Edits to a minibinder against holo-[acyl-carrier-protein] synthase

The target was holo-[acyl-carrier-protein] synthase from Bifidobacterium scardovii.

Target sequence: MMHGLGHDVVDLAAFASQLTEPGSRMRGLFSPRELRQAVARAAQKNDGEAVHLAAKWAGKEAVLKAWCEALSLAGYELPYTIDDFPWSQVEILDDSHGVPRVVLVSDAQRRFSESMVPLRRSGPASSPRFQWHLSLSHDGPVASAVAVLSSE

Starting binder sequence: SSYSDYYANAFFSSSSSDTEFMKNLADSLASFGKRLRKVARDESDAELIKKFIKQLEDKLKALEKGPDSKFAKAEKKTLKAIIKVLKEVLKQ

Computed backbone of the complex, before any changes:
Amino acid sequence: MMHGLGHDVVDLAAFASQLTEPGSRMRGLFSPRELRQAVARAAQKNDGEAVHLAAKWAGKEAVLKAWCEALSLAGYELPYTIDDFPWSQVEILDDSHGVPRVVLVSDAQRRFSESMVPLRRSGPASSPRFQWHLSLSHDGPVASAVAVLSSE
Amino acid sequence: SSYSDYYANAFFSSSSSDTEFMKNLADSLASFGKRLRKVARDESDAELIKKFIKQLEDKLKALEKGPDSKFAKAEKKTLKAIIKVLKEVLKQ
């Protein structure tokens, strides 16, 4: 069963410019694992880390939009305000085959699990697993993501 | 500094970046489409996909009316590719 879809497209030139501005706090949107992976992927692909961070950022935005849609369709609101959303706790991490995965940690993991309780129909004996499906790419001047939240 | 300039240009060059670019886009969308076919099972899932396609088509229309920048061209291409995969899922 599908619960929500989200997408995002990031301007790579604009993202890279903002990332390198003096006093930029954009690196704080990412976890230490995400920052290390972006550096490693940049070295492996012989390109810049900004491209890989932009793709992860598109992934985070797509995940947020899919989460918001799932709650909205069920008559609920996201358990965060825009200003207090914990972006670094919504991790977008590539596995060893380059497949992107969504990993929620800490407060984001807890609040996500709590927010999904009303979306579980009424079968407590067979609780559905909620799963993220994510497509990431960077294509010329853009990074893009599509996210789907599903169960069962 | 001139090596730096070559490296920056190689980021979007026609040789290796074009090949990786086309492969990454195709692989991500193909894999995503396969996963979506497994989870999109009933009429409510199909209606959600149709709603999402409409949102992307509306964004495409807005982009067609705006400036035709390098970013706008690439964004339109990306949205068209996503819409194509979603429509193929609905045909299953």

All structures and outcomes here were predicted by computer, with binding judged from a model's scoring of the interface and never measured.

1. D45E+L56S, both in the binder's helix 3, gave a large predicted loss against the starting design. E45 kept the hydrogen bond that D45 had made to the backbone of target M2 and still lay against target M1, but it no longer packed with M2. L56 had rested on target H7, whereas the small, polar serine found no lasting partner. The binder shifted, and its L48 came away from target L5. Thinner packing along helix 3 was a likely cause, though the blame could not be divided between the edits. The starting design remained the current lead.

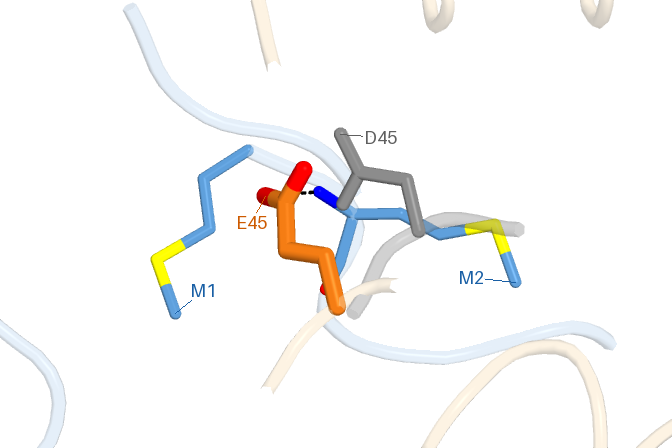
D45E is shown beside target M1 and M2, with the old side chain in gray, the new one in orange and the target's residues in blue. Each close-up shows one of several predicted models, with close polar atoms joined by dashes; only those that persist from model to model count as bonds in the text.

2. F71L, in helix 4, left predicted affinity about the same. The phenylalanine had covered target V9, V10, D11 and V142, while the smaller leucine, in a shifted pose, reached only D11 and V142. The ring's wider coverage therefore seemed dispensable. The edit was not kept.

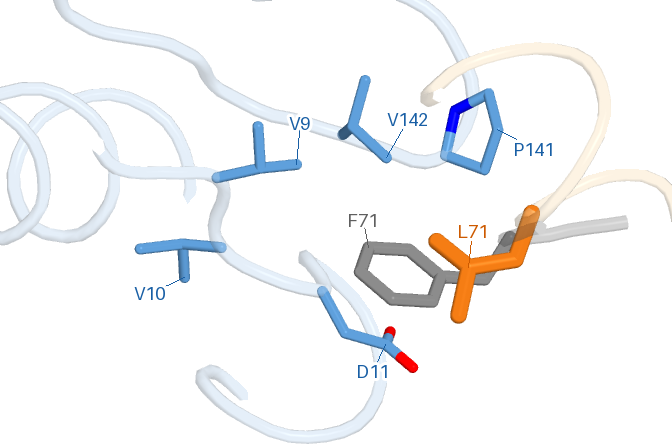
F71L is shown with target V9, V10, D11, P141 and V142.

3. With E20Q+F52T, predicted affinity fell. In helix 1, E20 had made no stable contact, and Q20 only grazed target D139. In helix 3, F52 had lain across target strand residues L5, G6 and H7, where glycine's lack of a side chain plausibly left room for a broad ring. The short threonine reached only target L5, the pose moved, and binder L48 lost its own contact with that leucine. Removal of the ring was the likelier cause, although it was not tested alone.

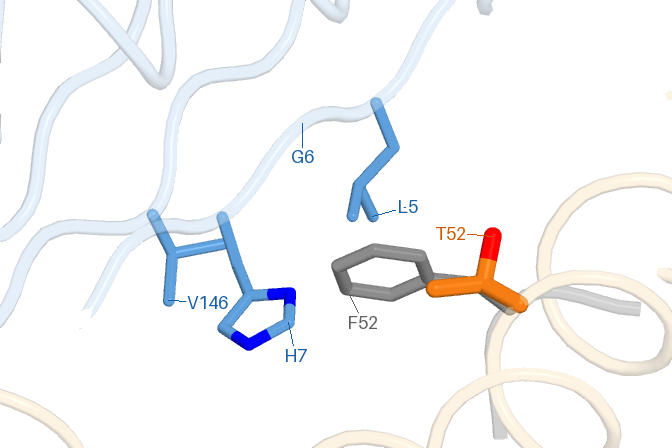
F52T is shown with target L5, G6, H7 and V146.

4. F21H+F71Y was predicted to be harmless. Binder loop residue F21 had leaned on target D139; histidine kept that contact, hydrogen-bonded to the D139 backbone and also touched target G140. Y71 stayed on target D11 but exchanged V9, V10 and V142 for P141. These changes may each have been minor or may have cancelled out, and neither edit was carried forward.

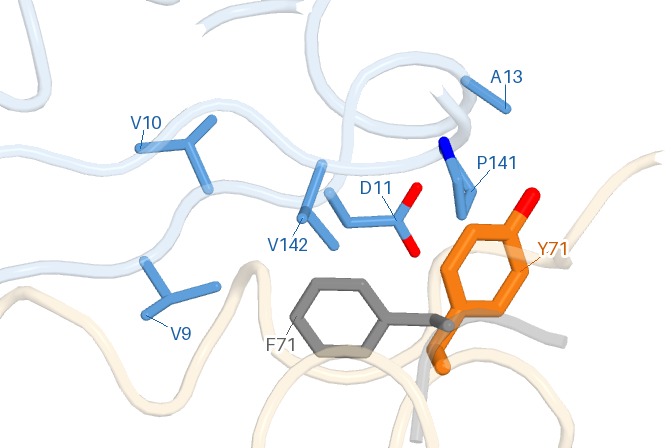
F71Y is shown among target V9, V10, D11, A13, P141 and V142.

5. Y7F+K23R made no appreciable difference to the prediction. One edit removed a hydroxyl in helix 1, and the other preserved a positive charge in helix 2. Neither position held a lasting contact with the target before or after, which fitted the neutral result. The current lead was unchanged.

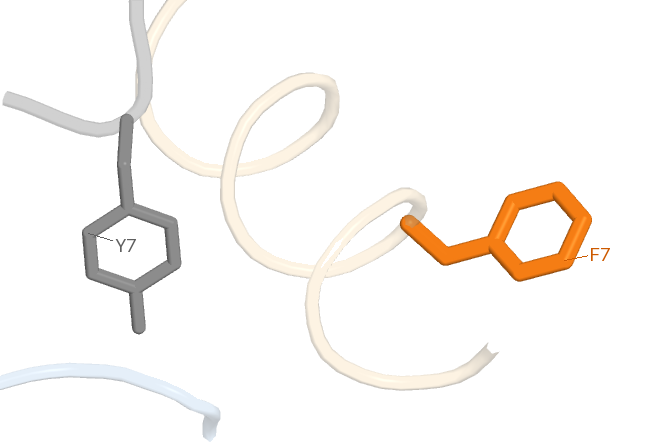
Y7F is shown with the old binder laid onto the new pose and no target residue near enough to draw.

6. The A40G+E75M mutant was far inferior by the score. Binder loop position 40 only brushed target M2 as either residue, and M75 in helix 4 sat against target V9 just as E75 had. The pose shifted and binder F71 lost target V10, but the contacts did not account for so large a drop. Glycine may have loosened the loop, or the glutamate's charge may have mattered; the pair could not distinguish these possibilities.

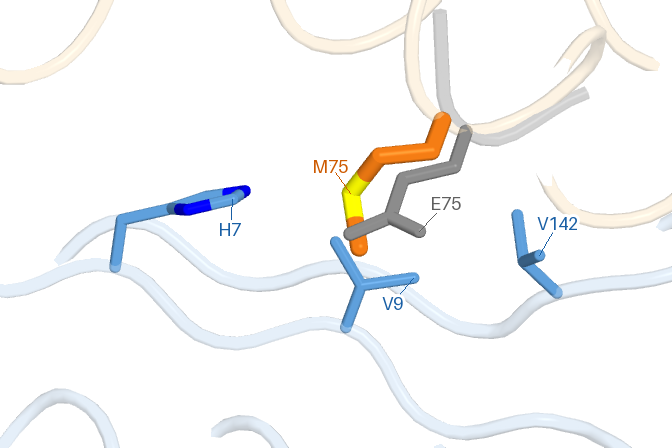
E75M is shown with target H7, V9 and V142.

7. Predicted affinity rose with V39I+T78V. In helix 2, V39 had touched target S150, and the longer isoleucine reached target H133 as well. In helix 4, T78 had only skimmed target V142 and S144, whereas valine, with a methyl in place of the hydroxyl, settled against target V9 and S144. Fuller nonpolar packing on the target's strands probably explained the gain, though neither edit could be credited alone. The gain came even though binder E20 drew close to the similarly charged target D139. This mutant became the current lead.

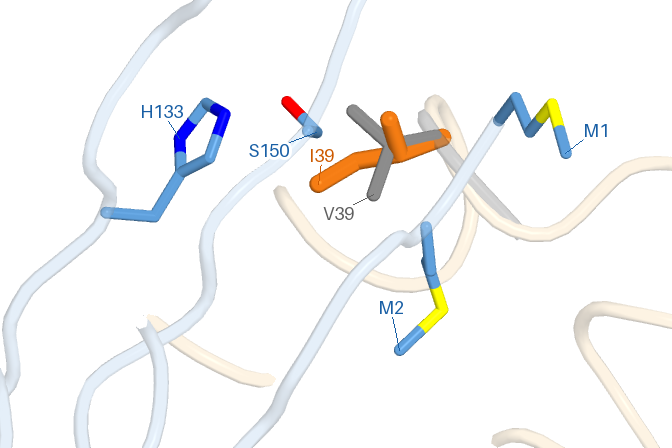
V39I is shown with target M1, M2, H133 and S150.

8. A74H, in helix 4, scored about level with the current lead. Histidine lay against target P141 and V142, the same partners alanine had. The binder shifted, taking its E20 away from target D139 and its F52 off target V146. Relief of charge repulsion may have offset the lost packing, but the larger side chain found no new partner and was not kept.

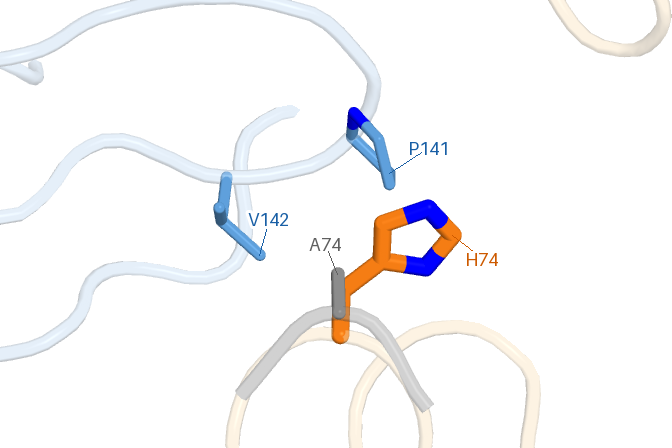
A74H is shown beside target P141 and V142.

9. L79E, also in helix 4, brought neither a predicted gain nor a loss. Leucine had scarcely reached target H7, while glutamate packed against it and formed a hydrogen bond, a reasonable match for a polar ring. Binder K70 gained target P141 and binder I82 gained target H7, but F52 lost target V146. The added contacts gave no net advantage, so the current lead stood.

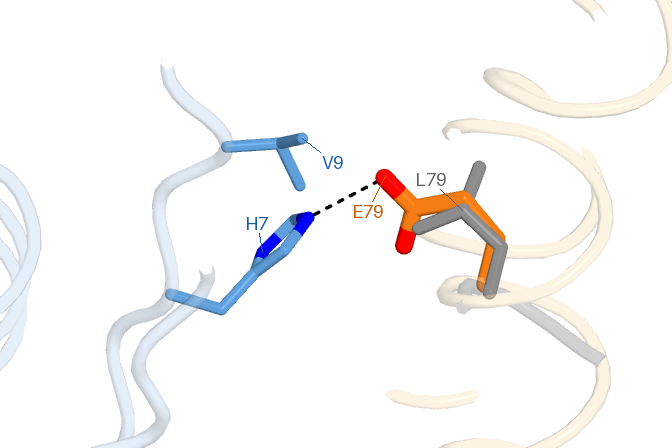
L79E is shown with target H7 and V9.

10. L36Y, in helix 2, was predicted to be very harmful. Leucine had fitted against target V148, and tyrosine touched both V146 and V148. Around it, however, binder F32 lost target H133 and binder F52 lost target V146, while binder K59 came near another positive charge, target K65. Binder I82 met target H7 and binder E20 moved clear of target D139, without rescuing the result. The bulky, polar-tipped ring probably crowded a hydrophobic patch that leucine had already filled well.

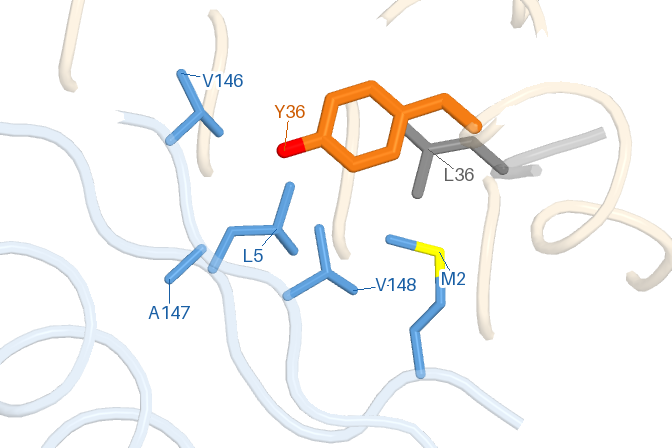
L36Y is shown among target M2, L5, V146, A147 and V148.

11. Predicted affinity held steady with R35N, in helix 2. Although R35 had hydrogen-bonded to the backbone of target L134 in the starting model, in the current lead it made only glancing contact with target V99, H133 and L134. The shorter, neutral asparagine merely brushed target H133. Arginine's length and charge appeared to contribute little, and the edit was not adopted.

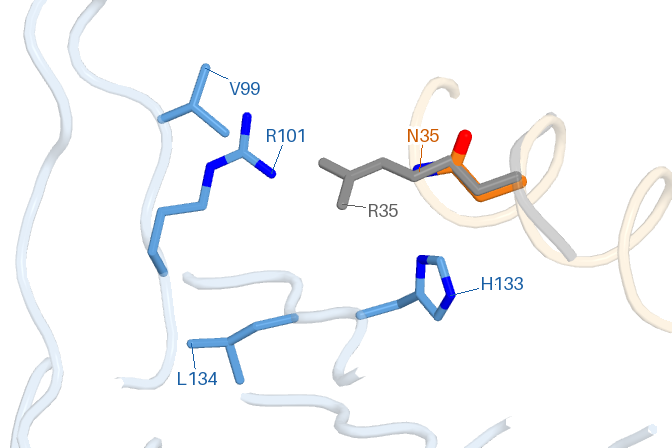
R35N is shown with target V99, R101, H133 and L134.

12. L25M, early in helix 2, produced a predicted gain. Leucine had packed against target S137, whereas methionine reached target S144, and backbone hydrogen bonds now linked binder M22, N24 and M25 to target D139. Binder E20 no longer sat close to that aspartate, and binder V78 gave up target S144. The flexible, unbranched side chain seemed to let the start of the helix settle onto D139; the free backbone NH groups at that end of a helix generally suit an acidic partner. This mutant became the current lead, carrying V39I+T78V with it.

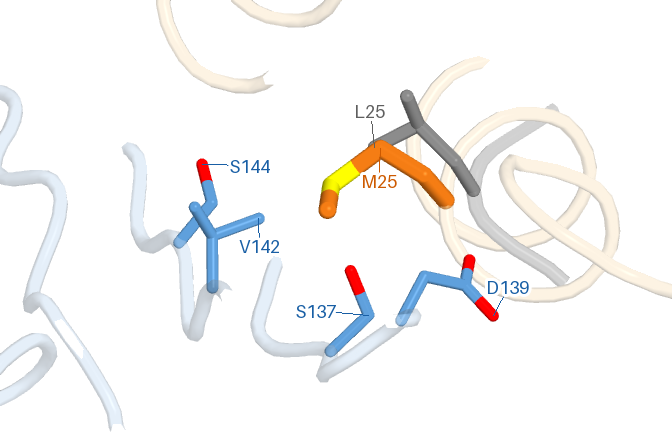
L25M is shown with target S137, D139, V142 and S144.

13. When A74H was made again, now alongside M25, predicted affinity fell sharply. Position 74 still touched target P141 and V142, and binder V78 gained target V9. However, binder M22 and N24 lost their backbone hydrogen bonds to target D139, and M25 left target S144. The same edit had been neutral in mutant 8, before those contacts existed. Histidine's bulk thus appeared to conflict with the arrangement that came with M25, showing how tolerance for an edit could depend on the rest of the binder.

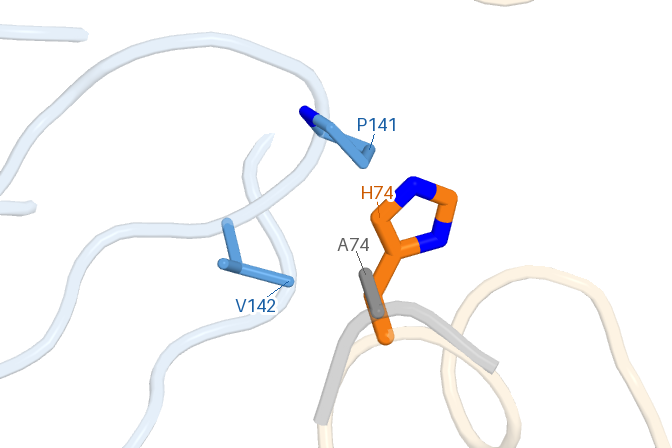
A74H is shown next to target P141 and V142.

14. A74H+E75Y was inferior to the current lead by the score. H74 again met target P141 and V142, while Y75 kept the contact with target V9 and added a hydrogen bond to target H7. In a shifted pose, binder V78 regained target S144, but F21 lost target G140 and P141, and M22 lost its bond to target D139. The predicted loss was milder than with A74H alone, suggesting that tyrosine partly compensated. Its effect without H74 was not tested.

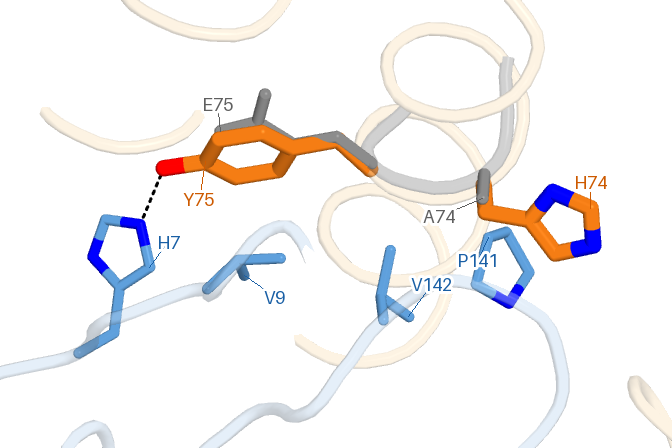
A74H+E75Y is shown with target H7, V9, P141 and V142.

15. Y7A+F52I led to a large predicted loss. Y7 had lightly touched target T20, and alanine made no stable contact. F52 had spanned target L5, G6, H7 and V146, of which isoleucine retained only L5. As the binder moved, its V78 met target V9 and its L86 met target L5, but F21 left target P141, and M22 and N24 lost their bonds to target D139. Together with mutant 3, this suggested that position 52 needed a broad ring and that hydrophobicity alone was insufficient, although both mutants carried a second edit.

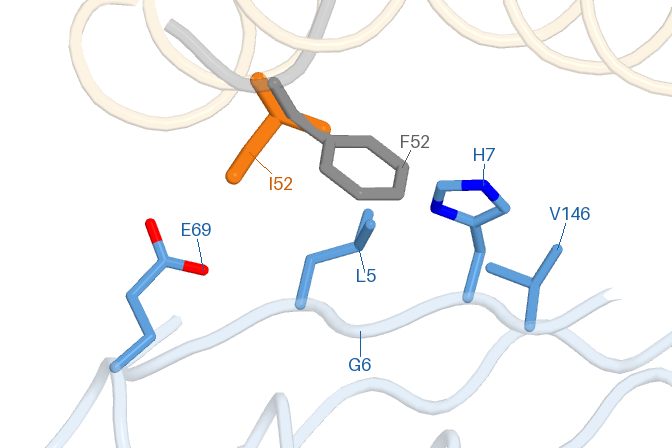
F52I is shown with target L5, G6, H7, E69 and V146.

16. F71Y, this time alone, was predicted to be harmless. Tyrosine preserved the phenylalanine's contacts with target V9, V10, D11 and V142 and added a hydrogen bond to the V9 backbone. That bond may only have repaid the cost of taking the hydroxyl out of water. The current lead kept F71.

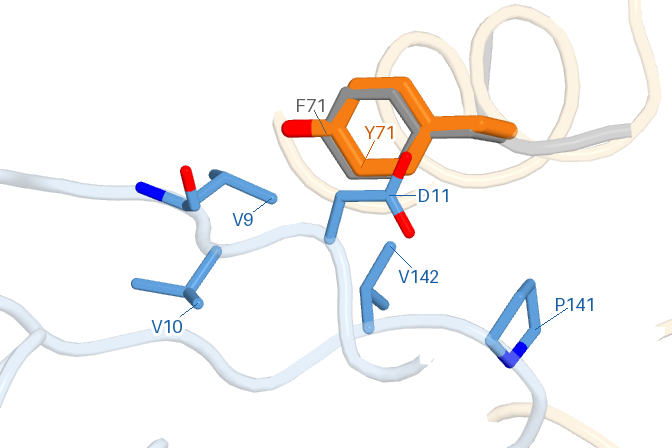
F71Y is shown with target V9, V10, D11, P141 and V142.

17. K59E, in helix 3, left predicted affinity essentially unchanged. Lysine had only grazed target H7, while glutamate hydrogen-bonded to it. Elsewhere, binder M22 lost its backbone bond to target D139. As with L79E, a new bond to this histidine brought no net benefit, and the edit was not kept.

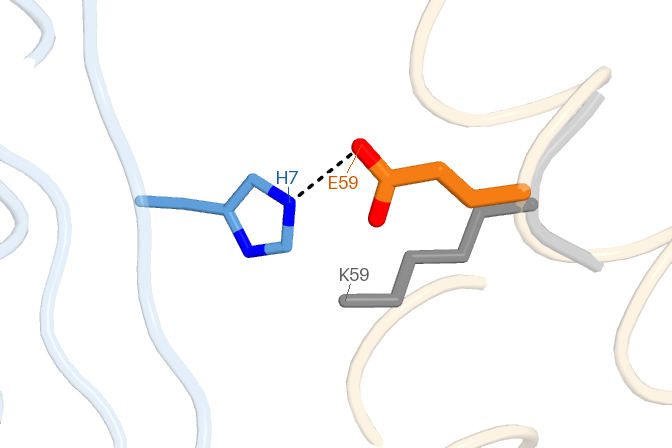
K59E is shown beside target H7.

The best design overall was mutant 12, which carried L25M+V39I+T78V. It was far superior to the starting design by the score, and its interface was predicted with confidence.

Final binder sequence: SSYSDYYANAFFSSSSSDTEFMKNMADSLASFGKRLRKIARDESDAELIKKFIKQLEDKLKALEKGPDSKFAKAEKKVLKAIIKVLKEVLKQ

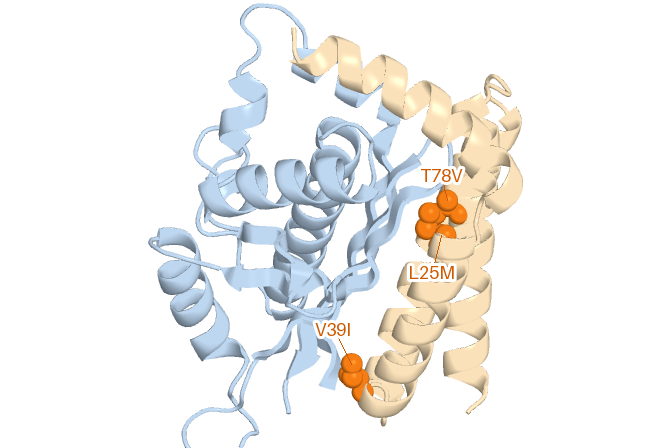
The whole final complex is shown with the target in pale blue, the binder in pale orange and the side chains of L25M+V39I+T78V as orange spheres.

The predictions favored a binder that laid well-fitted hydrophobic side chains across the target's strands. Binder F52 covered target L5, G6, H7 and V146 and seemed to need its ring, while position 36 preferred leucine to tyrosine against target V148. Binder F32, L48 and I82 added to this surface but were never varied. D45 and L56, lying against target M1, M2 and H7, were best left in place. Nonpolar I39 and V78 helped as a pair, although only I39 kept firm target contacts in the final model.

Around target D139 to V142, the predictions favored methionine at binder position 25, backbone hydrogen bonds from the start of helix 2 to D139 and, with those in place, a small alanine at position 74. Binder position 71 accepted phenylalanine, leucine or tyrosine, and positions 35, 59 and 79 tolerated the polar replacements tried. The changes to avoid were a bulky ring at 36, histidine at 74 alongside M25 and, on the evidence of paired edits, a smaller residue at 52, D45E+L56S and A40G+E75M. Extra side-chain hydrogen bonds to target H7 or V9 were not enough to raise predicted affinity.